Student: A phenylalanine stands out among the small residues of this site, on an anti-sigma factor antagonist from Actinokineospora auranticolor.

The target is: MTNPLTITTGFGVHGDLIQAEGEIDLATAGELRDALDAVFATDHSSATVVVDLTGVTFMDSAGLSVLLRAAKRAKATGRQLTVAAIPAGPVRRVLDLSGLGTIFPVVDEPGTAPL

The starting nanobody is: QVQLQESGGGLVAAGGSLRLSCAASGNVFRIKTMGWYRQAPGKERELVASINTEGKKYYADSVKGRFTISRDNAKNTVYLAMASLKPEDTAVYYCAASNMINRNGRGLRASNYSYWGQGTQVTVSS

In silico complex, binder last:
């Protein structure tokens, strides 16, 4: 297994969209961080940035740190970060345990993110 | 809204060549990847080739070395040059466009393509 994380970026129905599939841990979290940093570096980004983690099968504290950093960047630039995660899935459990869902909206699917 | 118009399909003898074109019009500013799918009778639609705005290309193993994808950004047009055609290449070829890029150098999943052309028939005879 040579690349356990796949990143797809662009625009979804609600604005900027970053999709991740696979595992997010210390070895791979930088790929997600770099994609989010690129979105926030663009001055014509949409008001909502959606991070679709519904394809993520594992996420640890490295992934949480990336999301927290992105949420701070969104707030500082007047944008909303929204995270999609499967109900009762591995990412949703980690977000619930960490309390990060109080810092940014968590939705079941990327198409239900706020405009 | 994006419209895709394919052209260049037809009947060709095995070993021959064809060049497909797909012109995108409408709100093309957000298109990041364009590609070609094909569907043979009784088979599922499969990705043949794609090219993104960063110039990265993807090819299915079955067409590597025989097909070449290219793009004219000024015309928002993507081309598929098909050489050494085989009867197995017979299919309806669909142009598709996406607002997304795969960052790992692989092809996008079909679900990432929001816009599709009507298809053009390619028939390769003995």
């Amino acid at each position: 297994m040579t690349n356990p994380l796949t990143i797809t970026t662009g625009f979804g129905v609600h604005g900027d969209l970053i999709q991740a599939e696979g595992e997010i841990d210390l070895a791979t979290a930088g790929e997600l961080r770099d994609a989010l940093d690129a979105v926030f570096a663009t001055d014509h980004s949409s008001a909502t940035v959606v991070v679709d983690l519904t394809g993520v099968t594992f996420m640890d504290s490295a992934g949480l740190s990336v999301l927290l950093r992105a949420a701070k960047r969104a707030k500082a630039t007047g944008r909303q970060l929204t995270v999609a995660a499967i109900p009762a899935g591995p990412v949703r459990r980690v977000l619930d345990l960490s309390g990060l869902g109080t810092i940014f909206p968590v939705v079941d699917e990327p198409g239900t993110a706020p405009l | 809204q994006v419209q895709l118009q394919e052209s260049g399909g037809g009947l060709v003898a095995a070993g021959g060549s064809l060049r497909l074109s797909c012109a995108a019009s409408g709100n093309v500013f957000r298109i990041k990847t364009m590609g070609w799918y094909r569907q043979a009778p009784g088979k599922e639609r499969e990705l043949v080739a794609s090219i993104n705005t960063e110039g990265k290309k993807y090819y299915a193993d079955s067409v590597k070395g025989r097909f070449t994808i290219s793009r004219d950004n000024a015309k928002n047009t993507v081309y598929l040059a098909m050489a050494s055609l085989k009867p197995e290449d017979t299919a309806v070829y669909y142009c598709a466009a996406s607002n997304m890029i795969n960052r790992n150098g692989r092809g996008l999943r079909a679900s990432n393509y929001s816009y599709w052309g009507q298809g053009t028939q390619v028939t390769v005879s003995s």

With each chain numbered sequentially, how do they meet?

Tutor: These structures and binding effects are all computed, so experiments might show otherwise. That phenylalanine, target F11, touches binder R30 and K32 in CDR1 and N99 and M100 in CDR3. Binder residues 99, 101 and 103 form backbone hydrogen bonds with target F11, T9 and I7, like a neighbouring strand.

Student: What do M100A, I101L and L108I do in the binder's CDR3?

Tutor: Predicted affinity decreases sharply. M100 originally lies across target T8 through F11, L17 and Q19, and the mutant has no reliable placement. Alanine is probably too short to cover that patch, though the other replacements may contribute.

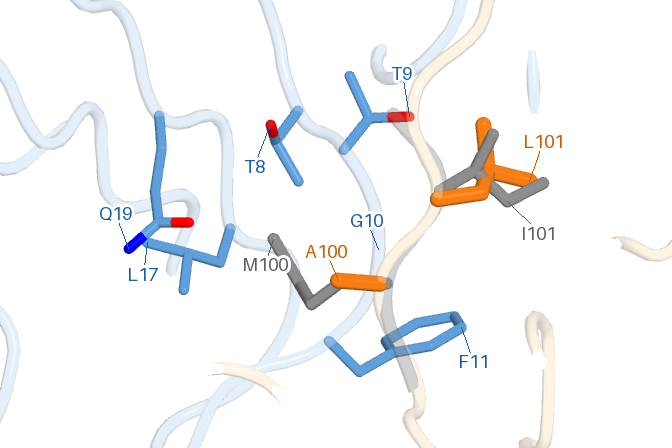
M100A and I101L overlaid on the earlier pose near target F11 and L17, with old side chains gray, new ones orange and target residues blue. These views use one predicted model apiece and draw its polar contacts as dashes; the text goes by what most predictions agree on, which may be fewer bonds.

Student: And I101L, N102D and N104S?

Tutor: This mutant is far less likely to bind, by the model. Binder N104 initially hydrogen-bonds to the backbone of target L5 and I7. Serine might fall short, but without a dependable structure that is a guess.

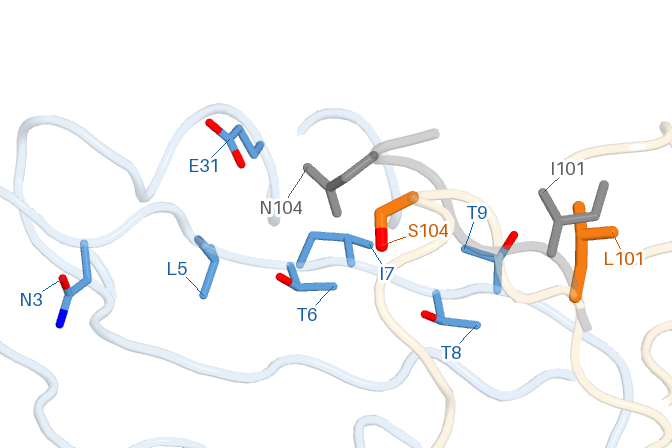
N104S and I101L beside target L5 through T9.

Student: What about N99S, N102D and L108G?

Tutor: Predicted binding is reduced. Binder S99 hydrogen-bonds to target F11 but loses asparagine's packing there, and binder R103 lets go of target I7 and T9. New contacts, including binder D102 against target T8, apparently cannot compensate.

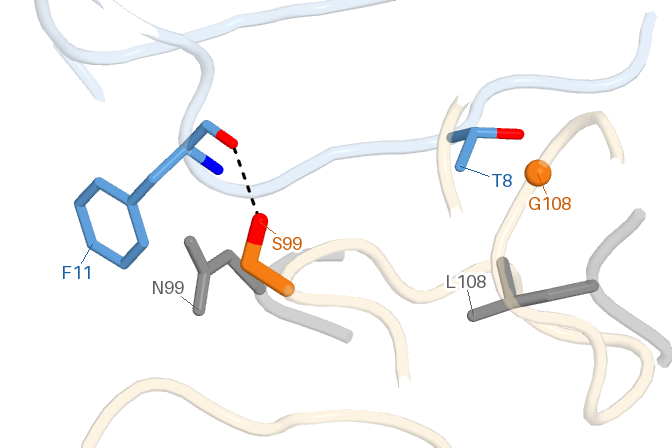
N99S and L108G with target T8 and F11.

Student: How do I101V, N104Y and N112D fare?

Tutor: They are expected to hurt badly, and no clear complex emerges. Binder N112 starts out hydrogen-bonded to target Q19, and an aspartate there might be repelled by nearby target E21.

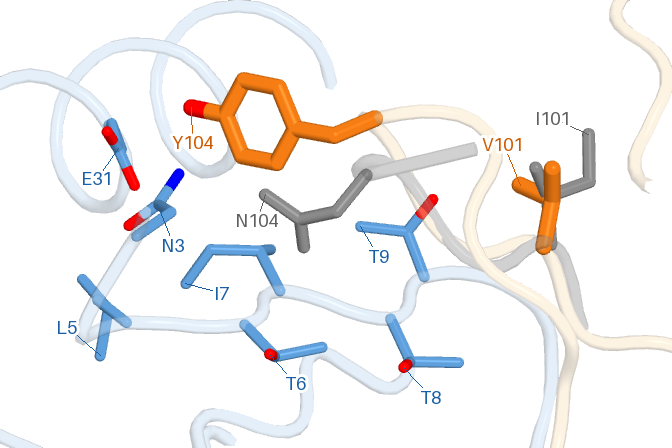
N104Y and I101V near target L5 through T9.

Student: And I101T with N112K?

Tutor: Predicted affinity increases, making this the working design. Binder K112 keeps the hydrogen bond to target Q19 and adds a salt bridge to target E21, which already pairs with binder R109. T101 preserves the backbone bond to target T9. The added positive charge plausibly helps, although neither replacement is isolated.

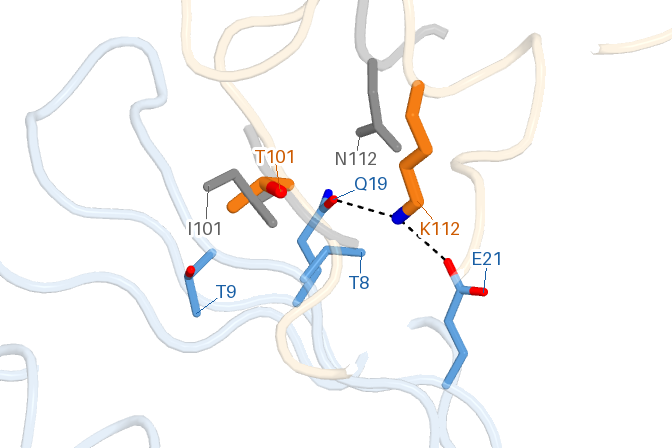
I101T and N112K with target T9, Q19 and E21.

Student: From there, what of T101M, N102D and R109P?

Tutor: They are predicted to diminish binding. Proline gives up the salt bridge from binder 109 to target E21, and D102 only grazes target T8, where asparagine now packs. M101 retains its backbone bond, so I suspect the lost bridge.

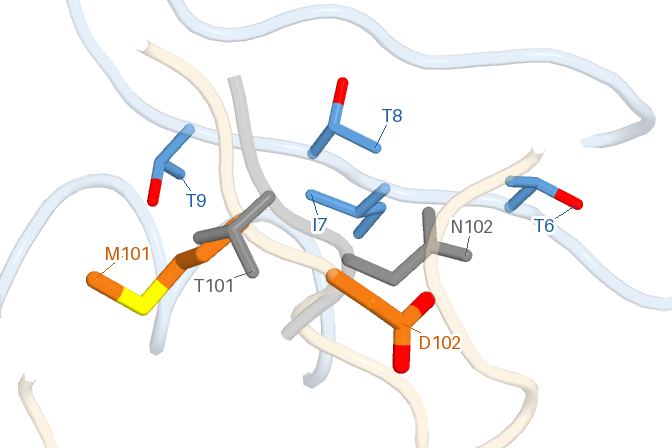
T101M and N102D along target T6 through T9.

Student: What happens with T101Y and L108V?

Tutor: Predicted binding is greatly reduced, with no trustworthy pose. Beforehand, binder T101 bonds through its backbone and L108 hardly reaches target T8, so the contacts leave this unexplained.

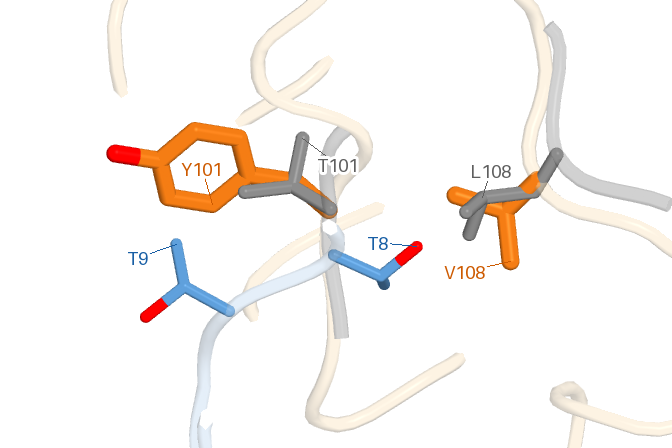
T101Y and L108V beside target T8 and T9.

Student: And M100S, T101R and N102L?

Tutor: By the model, binding is much less likely. The mutant cannot be placed with confidence. Small, polar serine probably cannot replace methionine against target L17 and its neighbours, though all three replacements sit along the paired stretch.

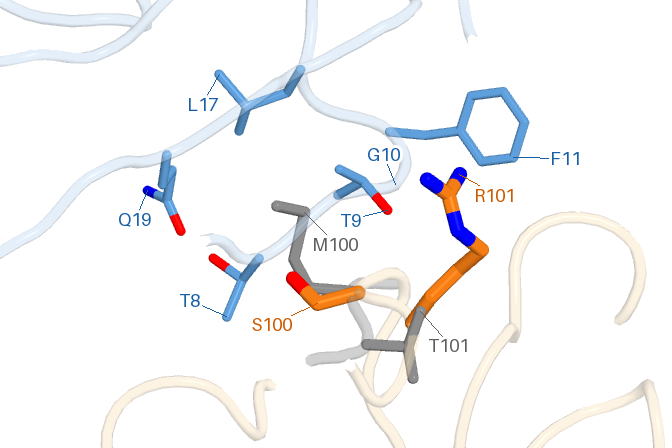
M100S and T101R overlaid on the earlier pose near target T9, L17 and Q19.

Student: How about N99V with R109H?

Tutor: That pair is expected to hurt. Binder V99 keeps the backbone bond to target F11 but stops packing against it. Histidine, shorter than arginine and mostly neutral, loses the bridge to target E21. Either loss could matter.

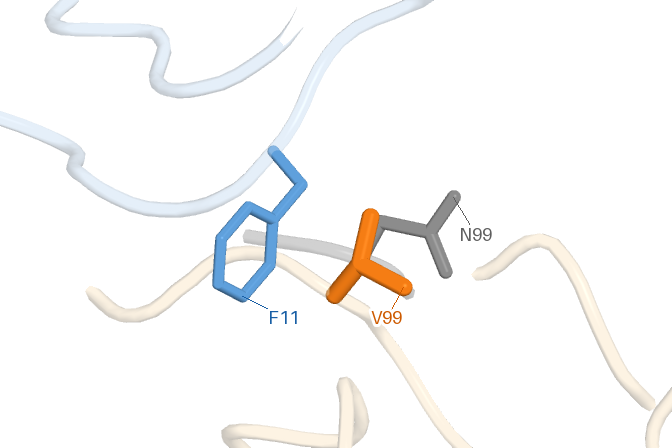
N99V next to target F11.

Student: What about N99D and T101E?

Tutor: Predicted affinity decreases steeply. The original residues pair with target F11 and T9, whereas the mutant finds no convincing arrangement. Two carboxylates may be costly to strip of water there.

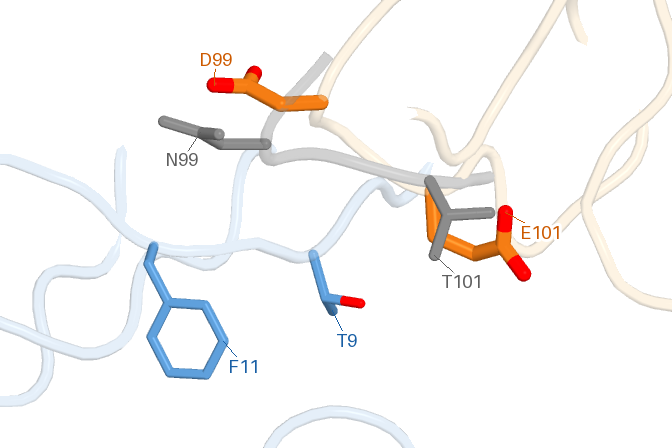
T101E and N99D with target T9 and F11.

Student: And K32R, T53V and K112R?

Tutor: Predicted binding is reduced. Binder R32 holds target F11 but loses G10, R112 keeps lysine's partners, and position 53 in CDR2 makes no lasting contact either way. These modest shifts offer no clear cause.

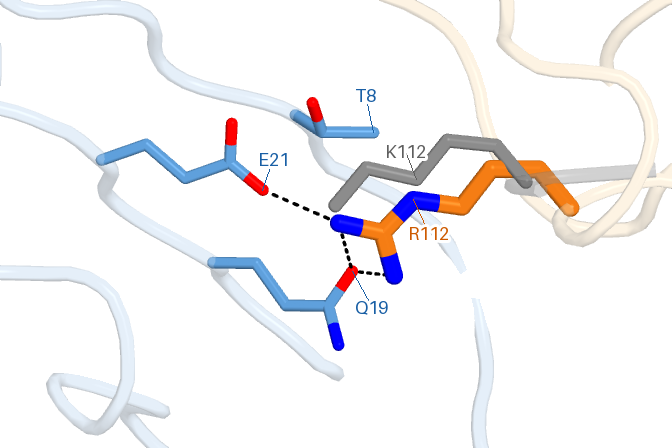
K112R near target T8, Q19 and E21.

Student: What comes of T101P, N102D and R106A?

Tutor: They are predicted to diminish binding severely, leaving no credible pose. Proline lacks a backbone amide hydrogen, so at binder 101 it probably disrupts pairing with target T9.

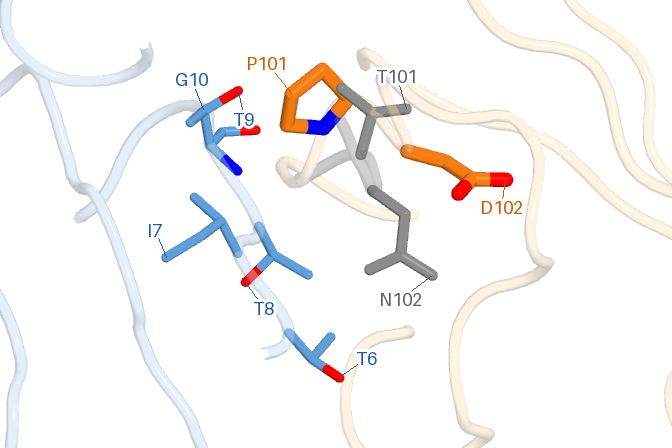
T101P and N102D overlaid on the earlier pose along target T6 through G10.

Student: And T101S, R106L and K112R?

Tutor: This mutant is much less likely to bind, by the model, and its placement is uncertain. Serine could in principle keep the backbone bond to target T9, and binder R106 only brushes target T6 beforehand, so the contacts explain little.

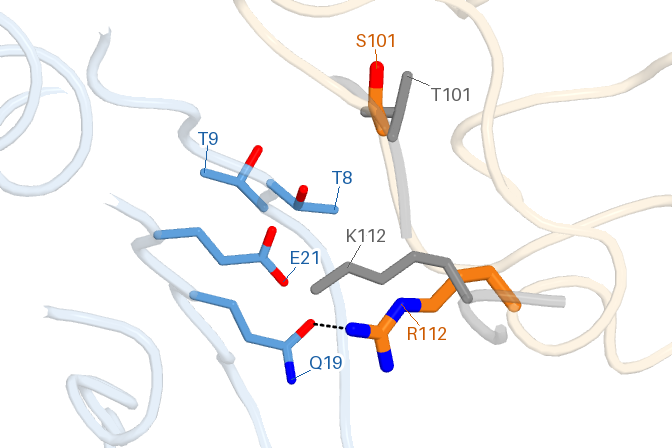
K112R and T101S with target T9, Q19 and E21.

Student: How do K32R, N102D and R103V fare?

Tutor: Predicted binding is improved, and all three enter the working design. Binder V103 keeps the backbone bond and packing with target I7, while losing arginine's contacts with target T9 and A35. Binder R32 and D102 also touch less than their predecessors, so contacts alone do not explain the gain. Valine's preference for strands may steady the pairing.

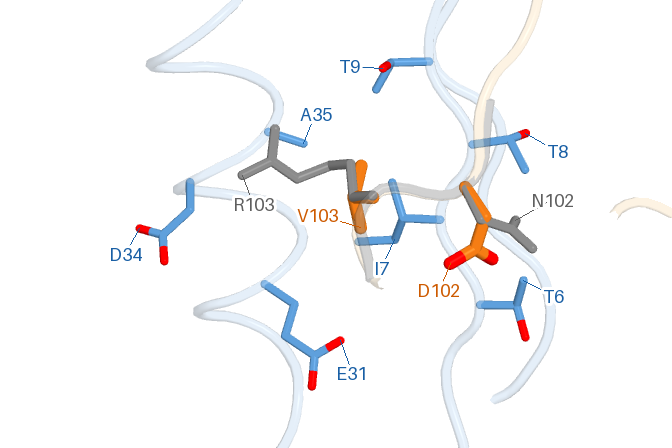
R103V and N102D near target I7, T8, T9 and A35.

Student: What about D102L, V103T and R109L?

Tutor: They are expected to hurt greatly. Binder positions 102 and 103 keep their contacts, but leucine at 109 cannot form the salt bridge to target E21, which seems the likeliest cause.

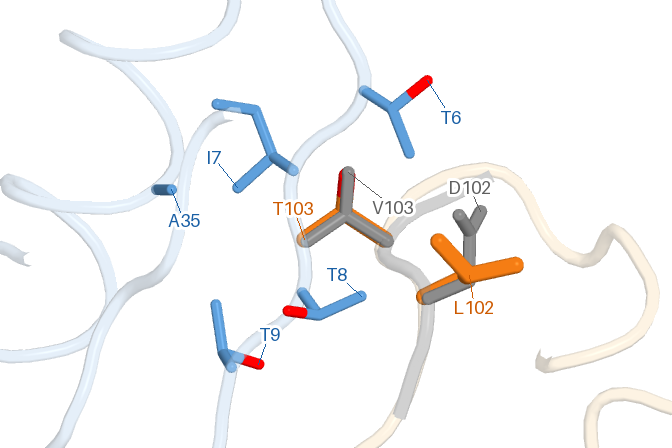
V103T and D102L along target T6 through T9.

Student: And M100S with R106L?

Tutor: Predicted affinity decreases markedly, and no pose is reliable. The mutant gives up both methionine's broad packing surface and binder R106, which now hydrogen-bonds to the backbone of target L5. Both may contribute.

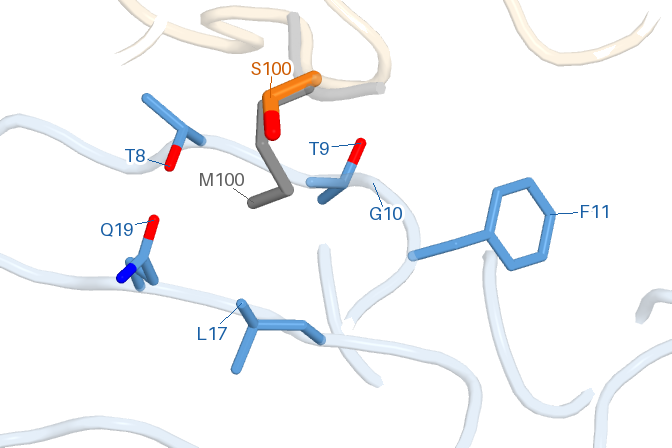
M100S among target T8 through F11, L17 and Q19.

Student: What do T53A, T101M and N104K do?

Tutor: They are predicted to boost binding and join the working design. Binder N104 only skims target E31, whereas the longer, positive lysine forms a salt bridge with it. M101 keeps the backbone bond to target T9, and A53 has no stable contact. The bridge is the most plausible explanation, though it is not tested alone.

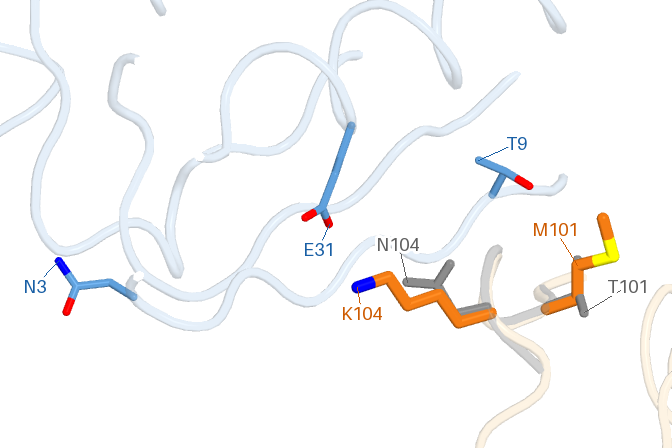
T101M and N104K with target N3, T9 and E31.

Student: And N99L, M100L and S114A?

Tutor: Predicted binding is essentially unchanged, so the working design stays. Binder L99 retains both the backbone bond and packing with target F11. L100 covers less than methionine but still meets target G10 and L17, suggesting that another sizeable hydrophobic residue can serve. Binder 114 has no persistent contact before or after.

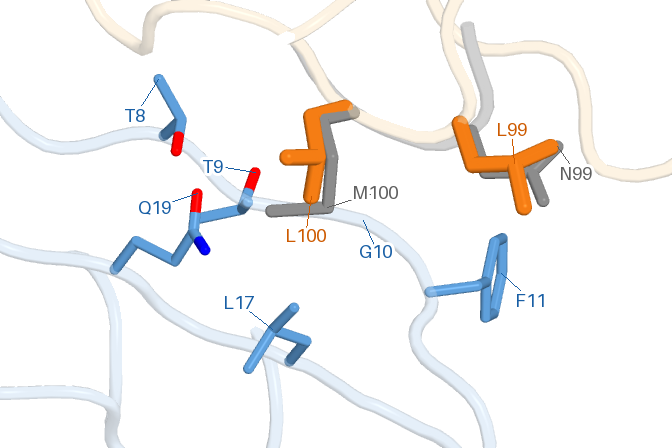
M100L and N99L near target G10, F11 and L17.

Student: Which design comes out best overall?

Tutor: The one carrying K32R, T53A, I101M, N102D, R103V, N104K and N112K. It has a confidently modelled interface and is far more likely to bind than the start, by the model.

Its sequence is: QVQLQESGGGLVAAGGSLRLSCAASGNVFRIRTMGWYRQAPGKERELVASINAEGKKYYADSVKGRFTISRDNAKNTVYLAMASLKPEDTAVYYCAASNMMDVKGRGLRASKYSYWGQGTQVTVSS

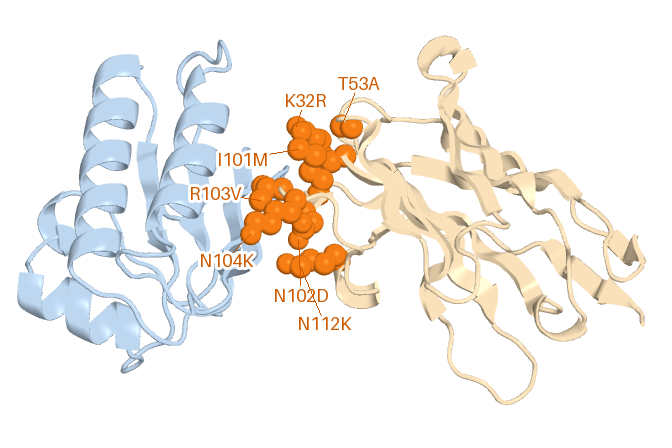
The whole final complex, with the target pale blue, the binder pale orange and side chains that differ from the start as orange spheres.

Student: So what does this target want from a binder?

Tutor: The predictions favor a CDR3 whose backbone at 99, 101 and 103 pairs with target F11, T9 and I7. Asparagine or leucine at binder 99 packs against target F11 alongside CDR1, methionine or leucine at 100 covers target G10 and L17, and valine at 103 sits well against target I7. They also favor positive side chains facing the acids, with binder R109 and K112 at target E21 and binder K104 at target E31.

They disfavor small residues at binder 100, losing R109, and proline in the paired stretch. Threonine and methionine at 101 appear in improved designs, but no simple side-chain rule emerges there. Since every mutant combines replacements, each of these preferences remains an inference.